# Side-chain requirements of a nanobody against an elongation factor-like protein

A surface that mixes nonpolar side chains with histidines and acids poses a double problem: a binder must cover the former without depriving the latter of the hydrogen bonds that water provides. The site examined here, on a translation elongation factor-like protein from unclassified Elusimicrobiota, is such a surface. All structures and binding effects below come from computation rather than experiment.

Target sequence: MTTKKDKNDANKKAGKPAGDLPRTPIADITPEQQIVGATFLGKVSHYFSHLHVFGVPLEAPLAVGDTIRVKGHTTDLTQKVEHMQVDHLSVQSAAPGETAAVQVADKVRPGDAVYKV

Starting nanobody: QVQLQESGGGLVQAGGSLRLSCAASGSISSTRPRGWYRQAPGKEREFVAGIGRRGSTHYADSVKGRFTISRDNAKNTVYLQMNSLKPEDTAVYYCAVILFWYTTPDGRPYYEVDYWGQGTQVTVSS

Folding the sequences together gives this model.
Amino acid sequence: MTTKKDKNDANKKAGKPAGDLPRTPIADITPEQQIVGATFLGKVSHYFSHLHVFGVPLEAPLAVGDTIRVKGHTTDLTQKVEHMQVDHLSVQSAAPGETAAVQVADKVRPGDAVYKV
Amino acid sequence: QVQLQESGGGLVQAGGSLRLSCAASGSISSTRPRGWYRQAPGKEREFVAGIGRRGSTHYADSVKGRFTISRDNAKNTVYLQMNSLKPEDTAVYYCAVILFWYTTPDGRPYYEVDYWGQGTQVTVSS
């Protein structure tokens, strides 16, 4: 079984309402990953090629029917969100602080930036 | 450092009940998905029950209707109520923090565990 160290989130310790502080400052997104005018959703945390699914801890809302763009060093794909899950449940929308599992047409990599366009 | 400590295991007669507890410590959010797994001697560790961030639950077919997963976010603790126990439920039960949890289009669960507990023995005698 794979074991992975937990990443600390300063907002968890403070107990503050969701959305008070950005989780991923814009300065941590490389210039080639930035998309002007689009809503940043988060960075790809995992990609499961045999499932054609990636996970993204959301920093902004996402819904079925939204169009997303995934950008990284080798990645630039745009697609509609046809289906997504939160913790194995098919959902029509997901909120900041949740990790969405999104079906994807092509390979993405951990660390790729995900935008709503 | 995350630590998971199971308790509540033991010896019970078939048809009986046990309640397992798993307290999490360290810097882990109490709302992260949790699961119970079990491993009988000579067998692979298998999923038993899971509870998601929104409180959704899922159970292995072999325990559905008999086991109930729940949690107390204030205590950062997850529970497994096991009723109508059978000898085939005999196993070491492990608490887990689930990293990724997804249901394939054909209905099969897929999950990846972030942290495991040390396990607690449950023995069901005939």
């Amino acid at each position: 079984m794979t074991t992975k160290k937990d990443k600390n989130d300063a907002n968890k310790k403070a107990g503050k309402p969701a959305g008070d502080l950005p989780r991923t400052p814009i300065a941590d997104i490389t210039p080639e990953q930035q998309i002007v005018g689009a809503t940043f959703l988060g960075k790809v945390s995992h990609y499961f090629s045999h499932l054609h699914v990636f996970g993204v801890p959301l920093e902004a809302p996402l819904a079925v029917g939204d169009t997303i763009r995934v950008k990284g060093h080798t990645t630039d794909l745009t697609q509609k969100v046809e289906h997504m899950q939160v913790d194995h449940l098919s959902v029509q929308s997901a909120a900041p602080g949740e990790t969405a599992a999104v079906q994807v047409a092509d390979k993405v990599r951990p660390g790729d930036a995900v935008y709503k366009v | 450092q995350v630590q998971l400590q199971e308790s509540g295991g033991g010896l019970v007669q078939a048809g009986g009940s046990l309640r397992l507890s798993c307290a999490a410590s360290g810097s882990i959010s109490s709302t992260r998905p949790r699961g119970w797994y079990r491993q009988a001697p000579g067998k692979e560790r298998e999923f038993v029950a899971g509870i998601g961030r929104r409180g959704s639950t899922h159970y292995a077919d072999s325990v559905k209707g008999r086991f109930t997963i729940s949690r107390d976010n204030a205590k950062n603790t997850v529970y497994l109520q096991m009723n109508s126990l059978k000898p085939e439920d005999t196993a070491v039960y492990y608490c887990a923090v689930i990293l990724f949890w997804y249901t394939t289009p054909d209905g099969r669960p897929y999950y990846e565990v972030d942290y495991w507990g040390q396990g607690t023995q449950v023995t069901v005698s005939s």

Numbering is sequential along each chain, and every swap is in the nanobody. Initially, its CDR3 loop spans target Phe48, Leu51 and His88, while CDR2 meets target Asp87 and Glu98.

## 1. Gly52→Asn and Tyr110→Gly

Gly52→Asn with Tyr110→Gly is predicted to be severely damaging relative to the start. Binder Gly52 originally grazes target Asp87, and binder Tyr110 covers target Phe48, His50 and Leu51. The variant cannot be placed reliably, so crowding at 52 and lost packing at 110 remain conjectures.

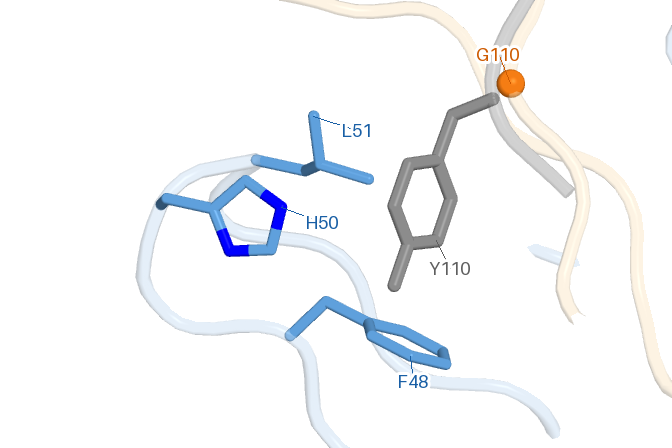
Tyr110→Gly overlaid on the earlier pose, with the old side chain gray, the new residue orange and target Phe48, His50 and Leu51 blue. The close-ups each come from a single predicted structure, whose polar contacts are dashed; a bond that most other predictions lack is treated as absent in the text.

## 2. Phe100→Leu and Tyr111→Phe

Phe100→Leu with Tyr111→Phe gives a large predicted gain and becomes the running best. In CDR3, Leu100 retains target Phe48, Gly55 and Ala101 and adds His46 and Thr99, while binder Phe111 newly brushes target Phe48. The nanobody shifts, and its Leu99 backbone hydrogen-bonds to target Thr99. A branched side chain may fit these target strands better than a flat ring, although neither swap is tested alone.

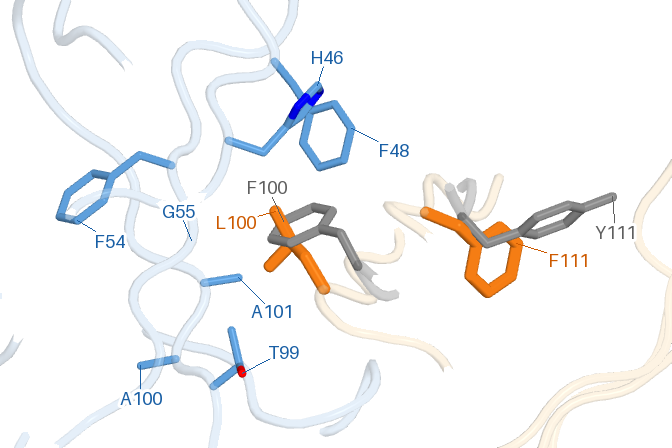
Phe100→Leu and Tyr111→Phe beside target His46, Phe48, Gly55, Thr99 and Ala101.

## 3. Tyr102→Ile and Tyr115→Leu

With Tyr102→Ile and Tyr115→Leu, computed binding goes down sharply. Binder Ile102 keeps target Leu51, Gln85 and Ala101 but loses Val53, and the shifted pose gives up the hydrogen bond to target Thr99. Position 115 makes no lasting contact, so isoleucine's shorter reach is the likelier cause.

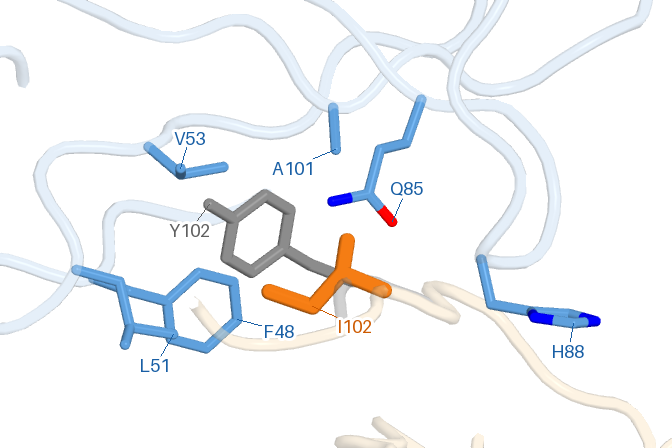
Tyr102→Ile among target Leu51, Val53, Gln85 and Ala101.

## 4. Tyr102→Phe and Thr103→Asp

Tyr102→Phe with Thr103→Asp is expected to reduce affinity greatly. The contacts do not readily explain this: both positions keep their partners, phenylalanine adds target Phe48, and aspartate hydrogen-bonds to target His88. The pose does move, losing packing against target Ser45 and His50, and partly burying a carboxylate may be costly.

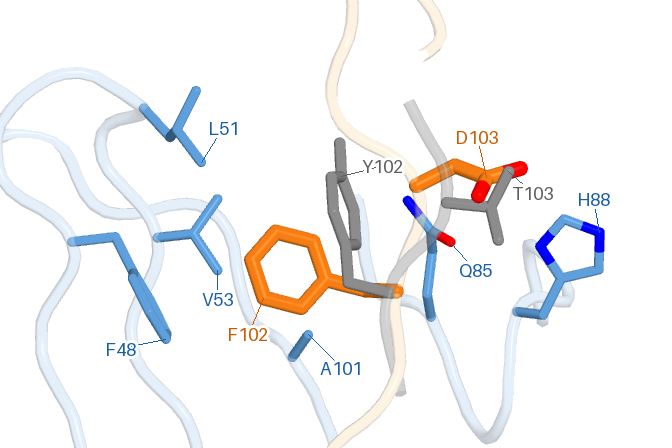
Tyr102→Phe and Thr103→Asp near target Phe48, Gln85 and His88, overlaid on the new pose.

## 5. Arg54→His and Tyr110→Leu

Arg54→His with Tyr110→Leu brings a large predicted loss. In CDR2, Arg54 forms a salt bridge with target Glu98 and a hydrogen bond to the backbone of target Ser93; the shorter, mostly neutral histidine makes neither. Binder Leu110 keeps target Phe48 but releases His50 and Leu51, so either swap could contribute.

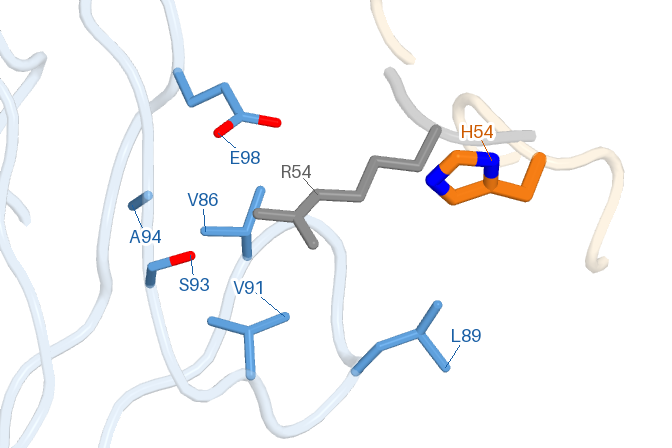
Arg54→His near target Ser93 and Glu98.

## 6. His58→Tyr and Asp114→Glu

His58→Tyr with Asp114→Glu is predicted to be advantageous, and both are carried forward. Binder His58 only grazes target His88, whereas tyrosine rests against it in an adjusted pose. Neither acid at 114 holds a steady contact, which suggests that the benefit comes from fuller ring packing at 58.

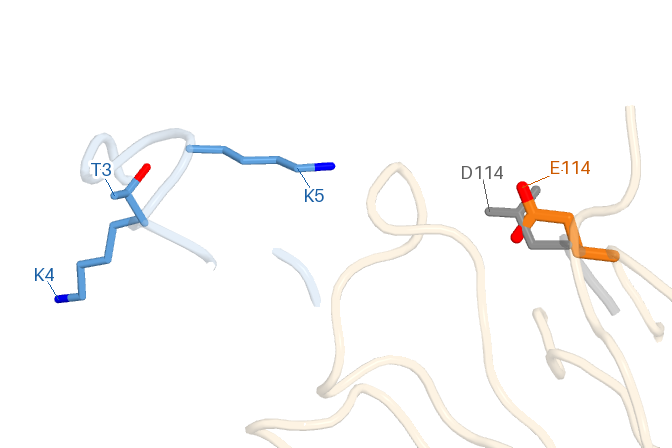
Asp114→Glu with target Thr3, Lys4 and Lys5.

## 7. Gly26→Leu and Leu100→Arg

Gly26→Leu with Leu100→Arg is predicted to be highly damaging, and no dependable pose emerges. Binder Gly26, in CDR1, has no stable target partner, but Leu100 lies against target Phe48, Gly55 and Ala101. That largely nonpolar patch probably cannot accommodate a long, charged side chain.

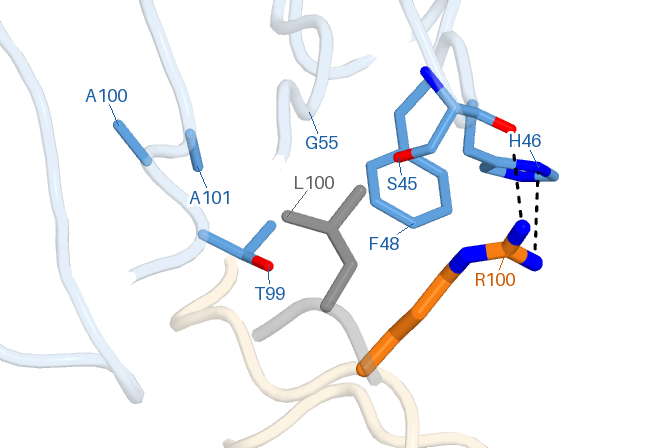
Leu100→Arg beside target His46, Phe48, Gly55 and Ala101.

## 8. Tyr58→Leu and Phe111→His

Computed binding falls steeply with Tyr58→Leu and Phe111→His. Leucine still meets target His88 and histidine still brushes target Phe48, so local contacts explain little. The cost may lie in the accompanying shift, which separates binder Pro33 from target Asp87 and breaks a hydrogen bond between binder Ser56 and target His88.

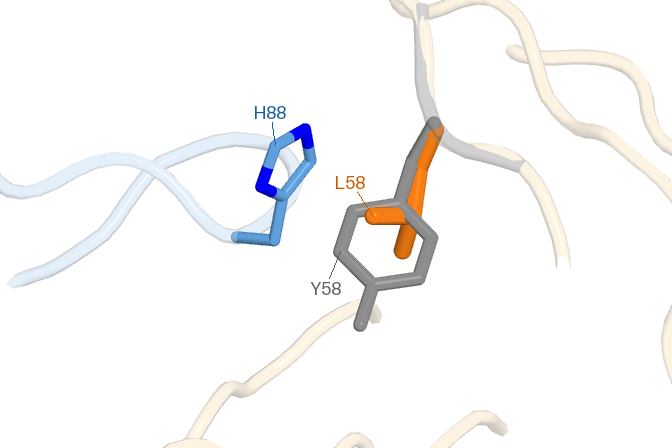
Tyr58→Leu beside target His88, overlaid on the new pose.

## 9. Leu99→Arg and Glu112→Ala

Leu99→Arg with Glu112→Ala is expected to enhance affinity, and this variant becomes the running best. Arginine keeps leucine's contact with target Ser45 but loses the backbone hydrogen bond to target Thr99. Alanine retains target His46 and adds Phe48, which binder Tyr102 now also reaches. A methyl group may suit this aromatic surface better than a carboxylate, although the two swaps' contributions cannot be separated.

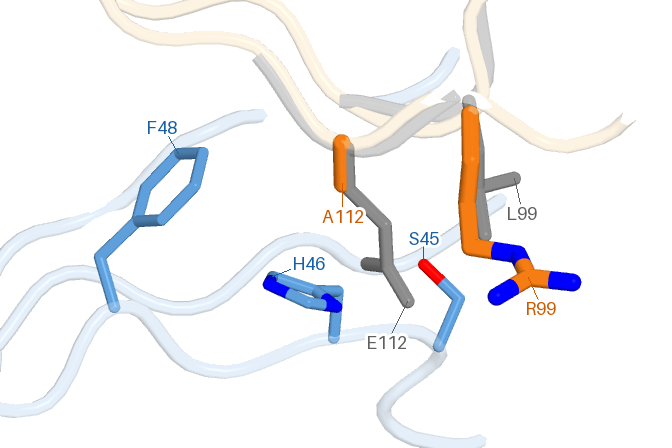
Leu99→Arg and Glu112→Ala near target Ser45, His46 and Phe48, overlaid on the new pose.

## 10. Tyr58→Glu and Leu100→Gly

Tyr58→Glu with Leu100→Gly produces a large predicted loss. Glutamate scarcely reaches target His88, where tyrosine packs. Glycine only skims target His46 and Phe48 and abandons Gly55 and Ala101, presumably leaving empty the space that leucine fills.

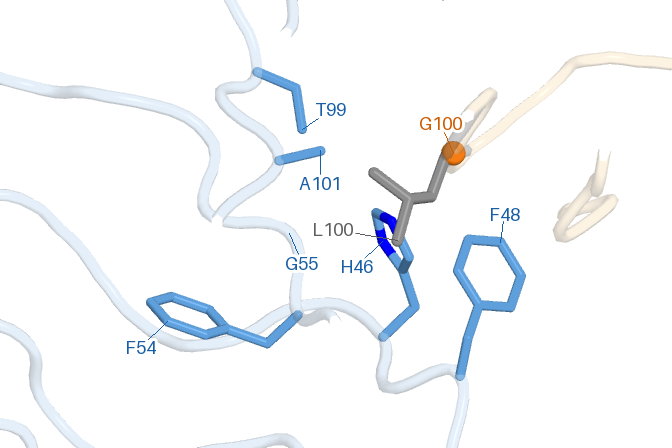
Leu100→Gly beside target His46, Phe48, Gly55 and Ala101.

## 11. Arg54→Phe and Tyr110→Trp

Arg54→Phe with Tyr110→Trp is expected to reduce affinity markedly. Phenylalanine cannot reproduce arginine's polar bonds to target Ser93 and Glu98, while tryptophan keeps target Phe48 and Leu51 but loses His50. The pose also shifts, drawing binder Tyr58 off target His88. As in variant 5, the result is consistent with Arg54 anchoring CDR2.

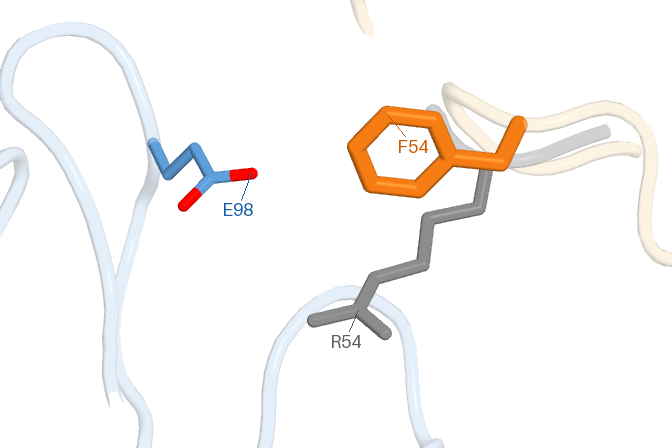
Arg54→Phe near target Glu98, overlaid on the new pose.

## 12. Trp101→Val and Tyr102→Ile

Trp101→Val with Tyr102→Ile is predicted to be very damaging, leaving the binding mode uncertain. In the running best, Trp101 lies against target Asp87 and His88 and shares a backbone hydrogen bond with the latter; binder Tyr102 covers target Phe48, Leu51, Val53 and Gln85. Smaller, β-branched residues probably cannot span both surfaces.

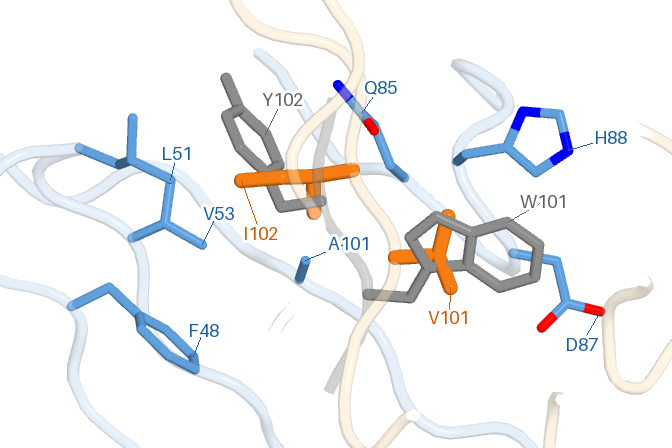
Trp101→Val and Tyr102→Ile among target Phe48, Leu51, Val53, Asp87 and His88.

## 13. Ser27→Gln and Tyr110→Val

Ser27→Gln with Tyr110→Val is predicted to be tolerated, with no clear gain, so the running best stands. Position 27 stays free of steady contacts. Valine preserves packing against target Phe48 and Leu51 while losing His50, implying that the ring at 110 is dispensable here. This increases the suspicion on Arg54→Phe in variant 11, where tryptophan keeps the same partners.

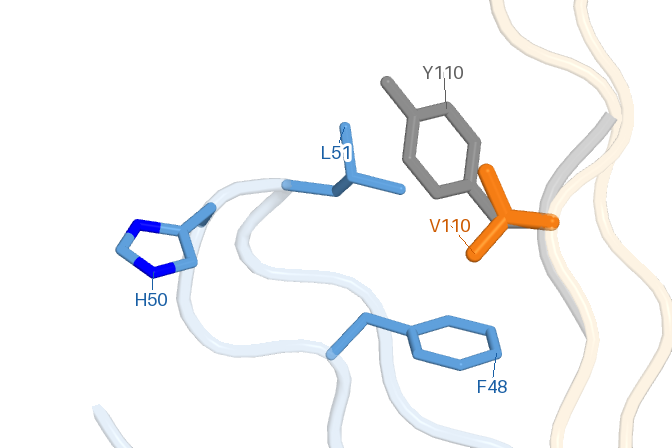
Tyr110→Val beside target Phe48, His50 and Leu51.

## 14. Tyr58→Arg and Arg99→Gly

With Tyr58→Arg and Arg99→Gly, computed binding drops heavily and no trustworthy pose remains. The swaps replace side chains resting on target His88 and Ser45, respectively. Arginine may pack less well than the ring, and glycine may loosen CDR3.

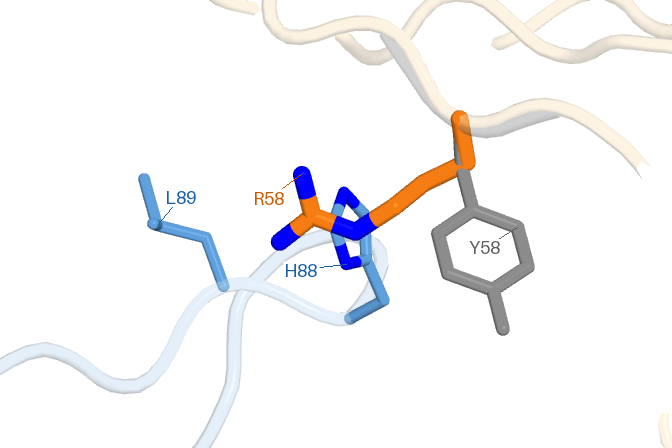
Tyr58→Arg near target His88 and Leu89, overlaid on the earlier pose.

## 15. Arg32→Tyr and Ser56→His

Arg32→Tyr with Ser56→His leaves computed binding essentially unchanged, and neither is retained. Tyrosine brushes target Thr99, where arginine has no steady contact. Histidine trades serine's light contacts with target Asp87 and His88 for packing against Leu89. These peripheral changes appear either to matter little or to cancel.

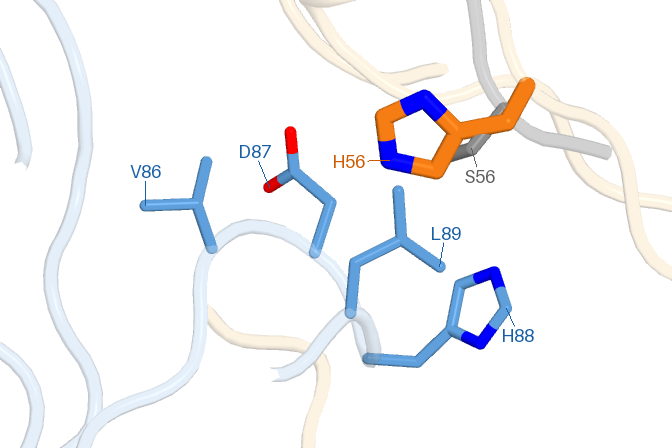
Ser56→His near target Asp87, His88 and Leu89.

## 16. Leu100→Gly and Val113→Pro

Leu100→Gly with Val113→Pro carries a large predicted loss, and the complex cannot be modelled with confidence. Glycine again removes the side chain covering target His46, Phe48, Gly55 and Ala101. Binder Val113 has no persistent target contact, but proline there could distort the base of CDR3.

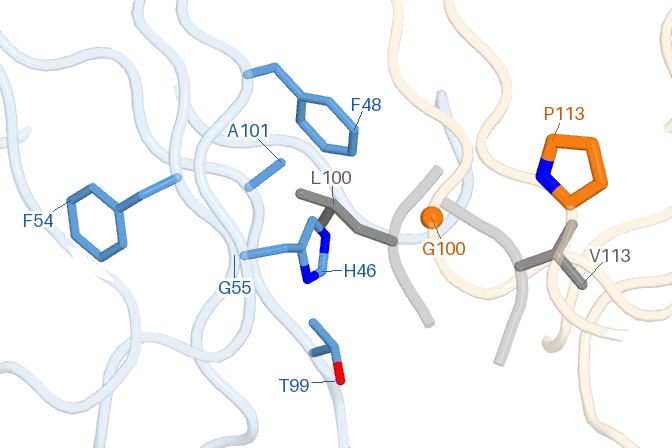
Leu100→Gly and Val113→Pro with target His46, Phe48, Gly55 and Ala101.

## 17. Gly52→Leu and Arg99→Lys

Gly52→Leu with Arg99→Lys is expected to reduce affinity substantially. Lysine preserves the contact with target Ser45. Leucine presses against target Asp87, which glycine only grazes, and that aspartate loses both its packing with binder Pro33 and its hydrogen bond to the binder's Arg53 backbone. Bulk at 52 may push CDR2 out of position, which would also fit variant 1.

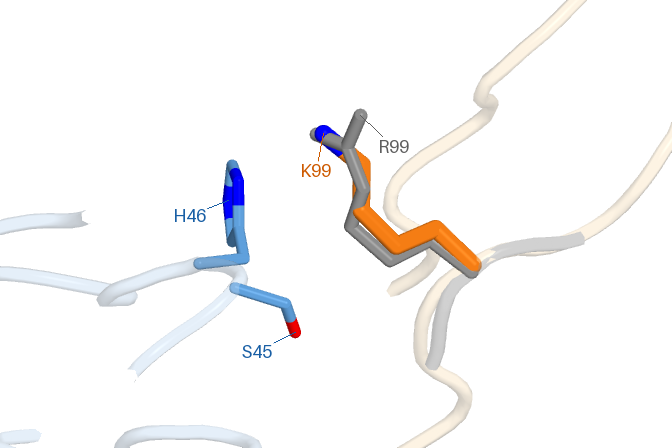
Arg99→Lys near target Ser45 and His46, overlaid on the new pose.

## 18. Tyr58→Trp and Arg99→Tyr

Tyr58→Trp with Arg99→Tyr gives a predicted loss. Tryptophan maintains packing against target His88, and tyrosine keeps target Ser45 while adding packing and a hydrogen bond to His46. Binder Ala112, however, loses target Phe48. That may outweigh the additions, but the contacts do not settle the cause.

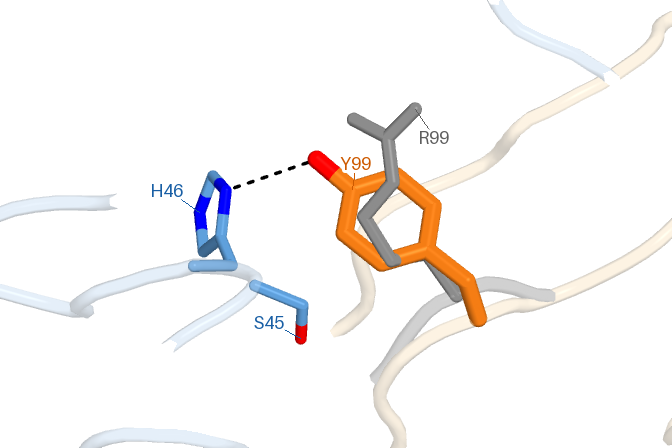
Arg99→Tyr beside target Ser45 and His46.

## The resulting design and the needs of the site

The best design overall is variant 9, a large predicted gain over the start. It carries His58→Tyr, Leu99→Arg, Phe100→Leu, Tyr111→Phe, Glu112→Ala and Asp114→Glu.

Final nanobody: QVQLQESGGGLVQAGGSLRLSCAASGSISSTRPRGWYRQAPGKEREFVAGIGRRGSTYYADSVKGRFTISRDNAKNTVYLQMNSLKPEDTAVYYCAVIRLWYTTPDGRPYFAVEYWGQGTQVTVSS

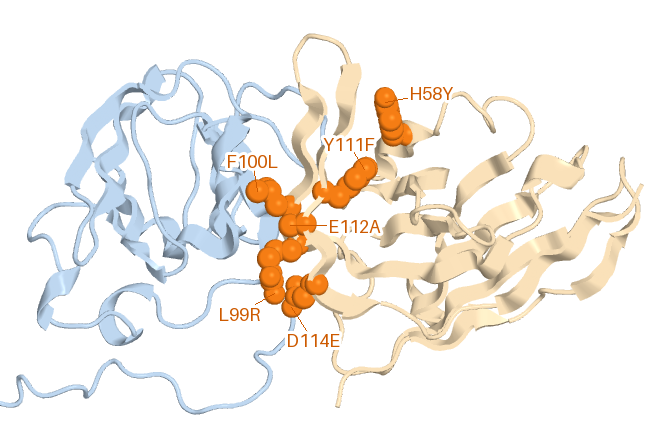
The final complex, with the target pale blue, the binder pale orange and side chains that differ from the start as orange spheres.

Because the swaps come in pairs, preferences at single positions are inferences. In CDR3, the predictions favor leucine at 100 against the patch around target Phe48, tryptophan at 101 against target Asp87 and His88, and tyrosine at 102 reaching target Val53. They also favor neutral threonine at 103 and arginine at 99 paired with a small alanine at 112. Position 110 appears to accept tyrosine or valine, both of which cover target Phe48 and Leu51.

In CDR2, the predictions favor glycine at 52 to leave room for target Asp87, arginine at 54 to pair with target Glu98, and tyrosine at 58 against target His88. They argue against bulk at 52, loss of the positive charge at 54, a charge or a cavity at 100, and smaller branched residues in place of the rings at 101 and 102.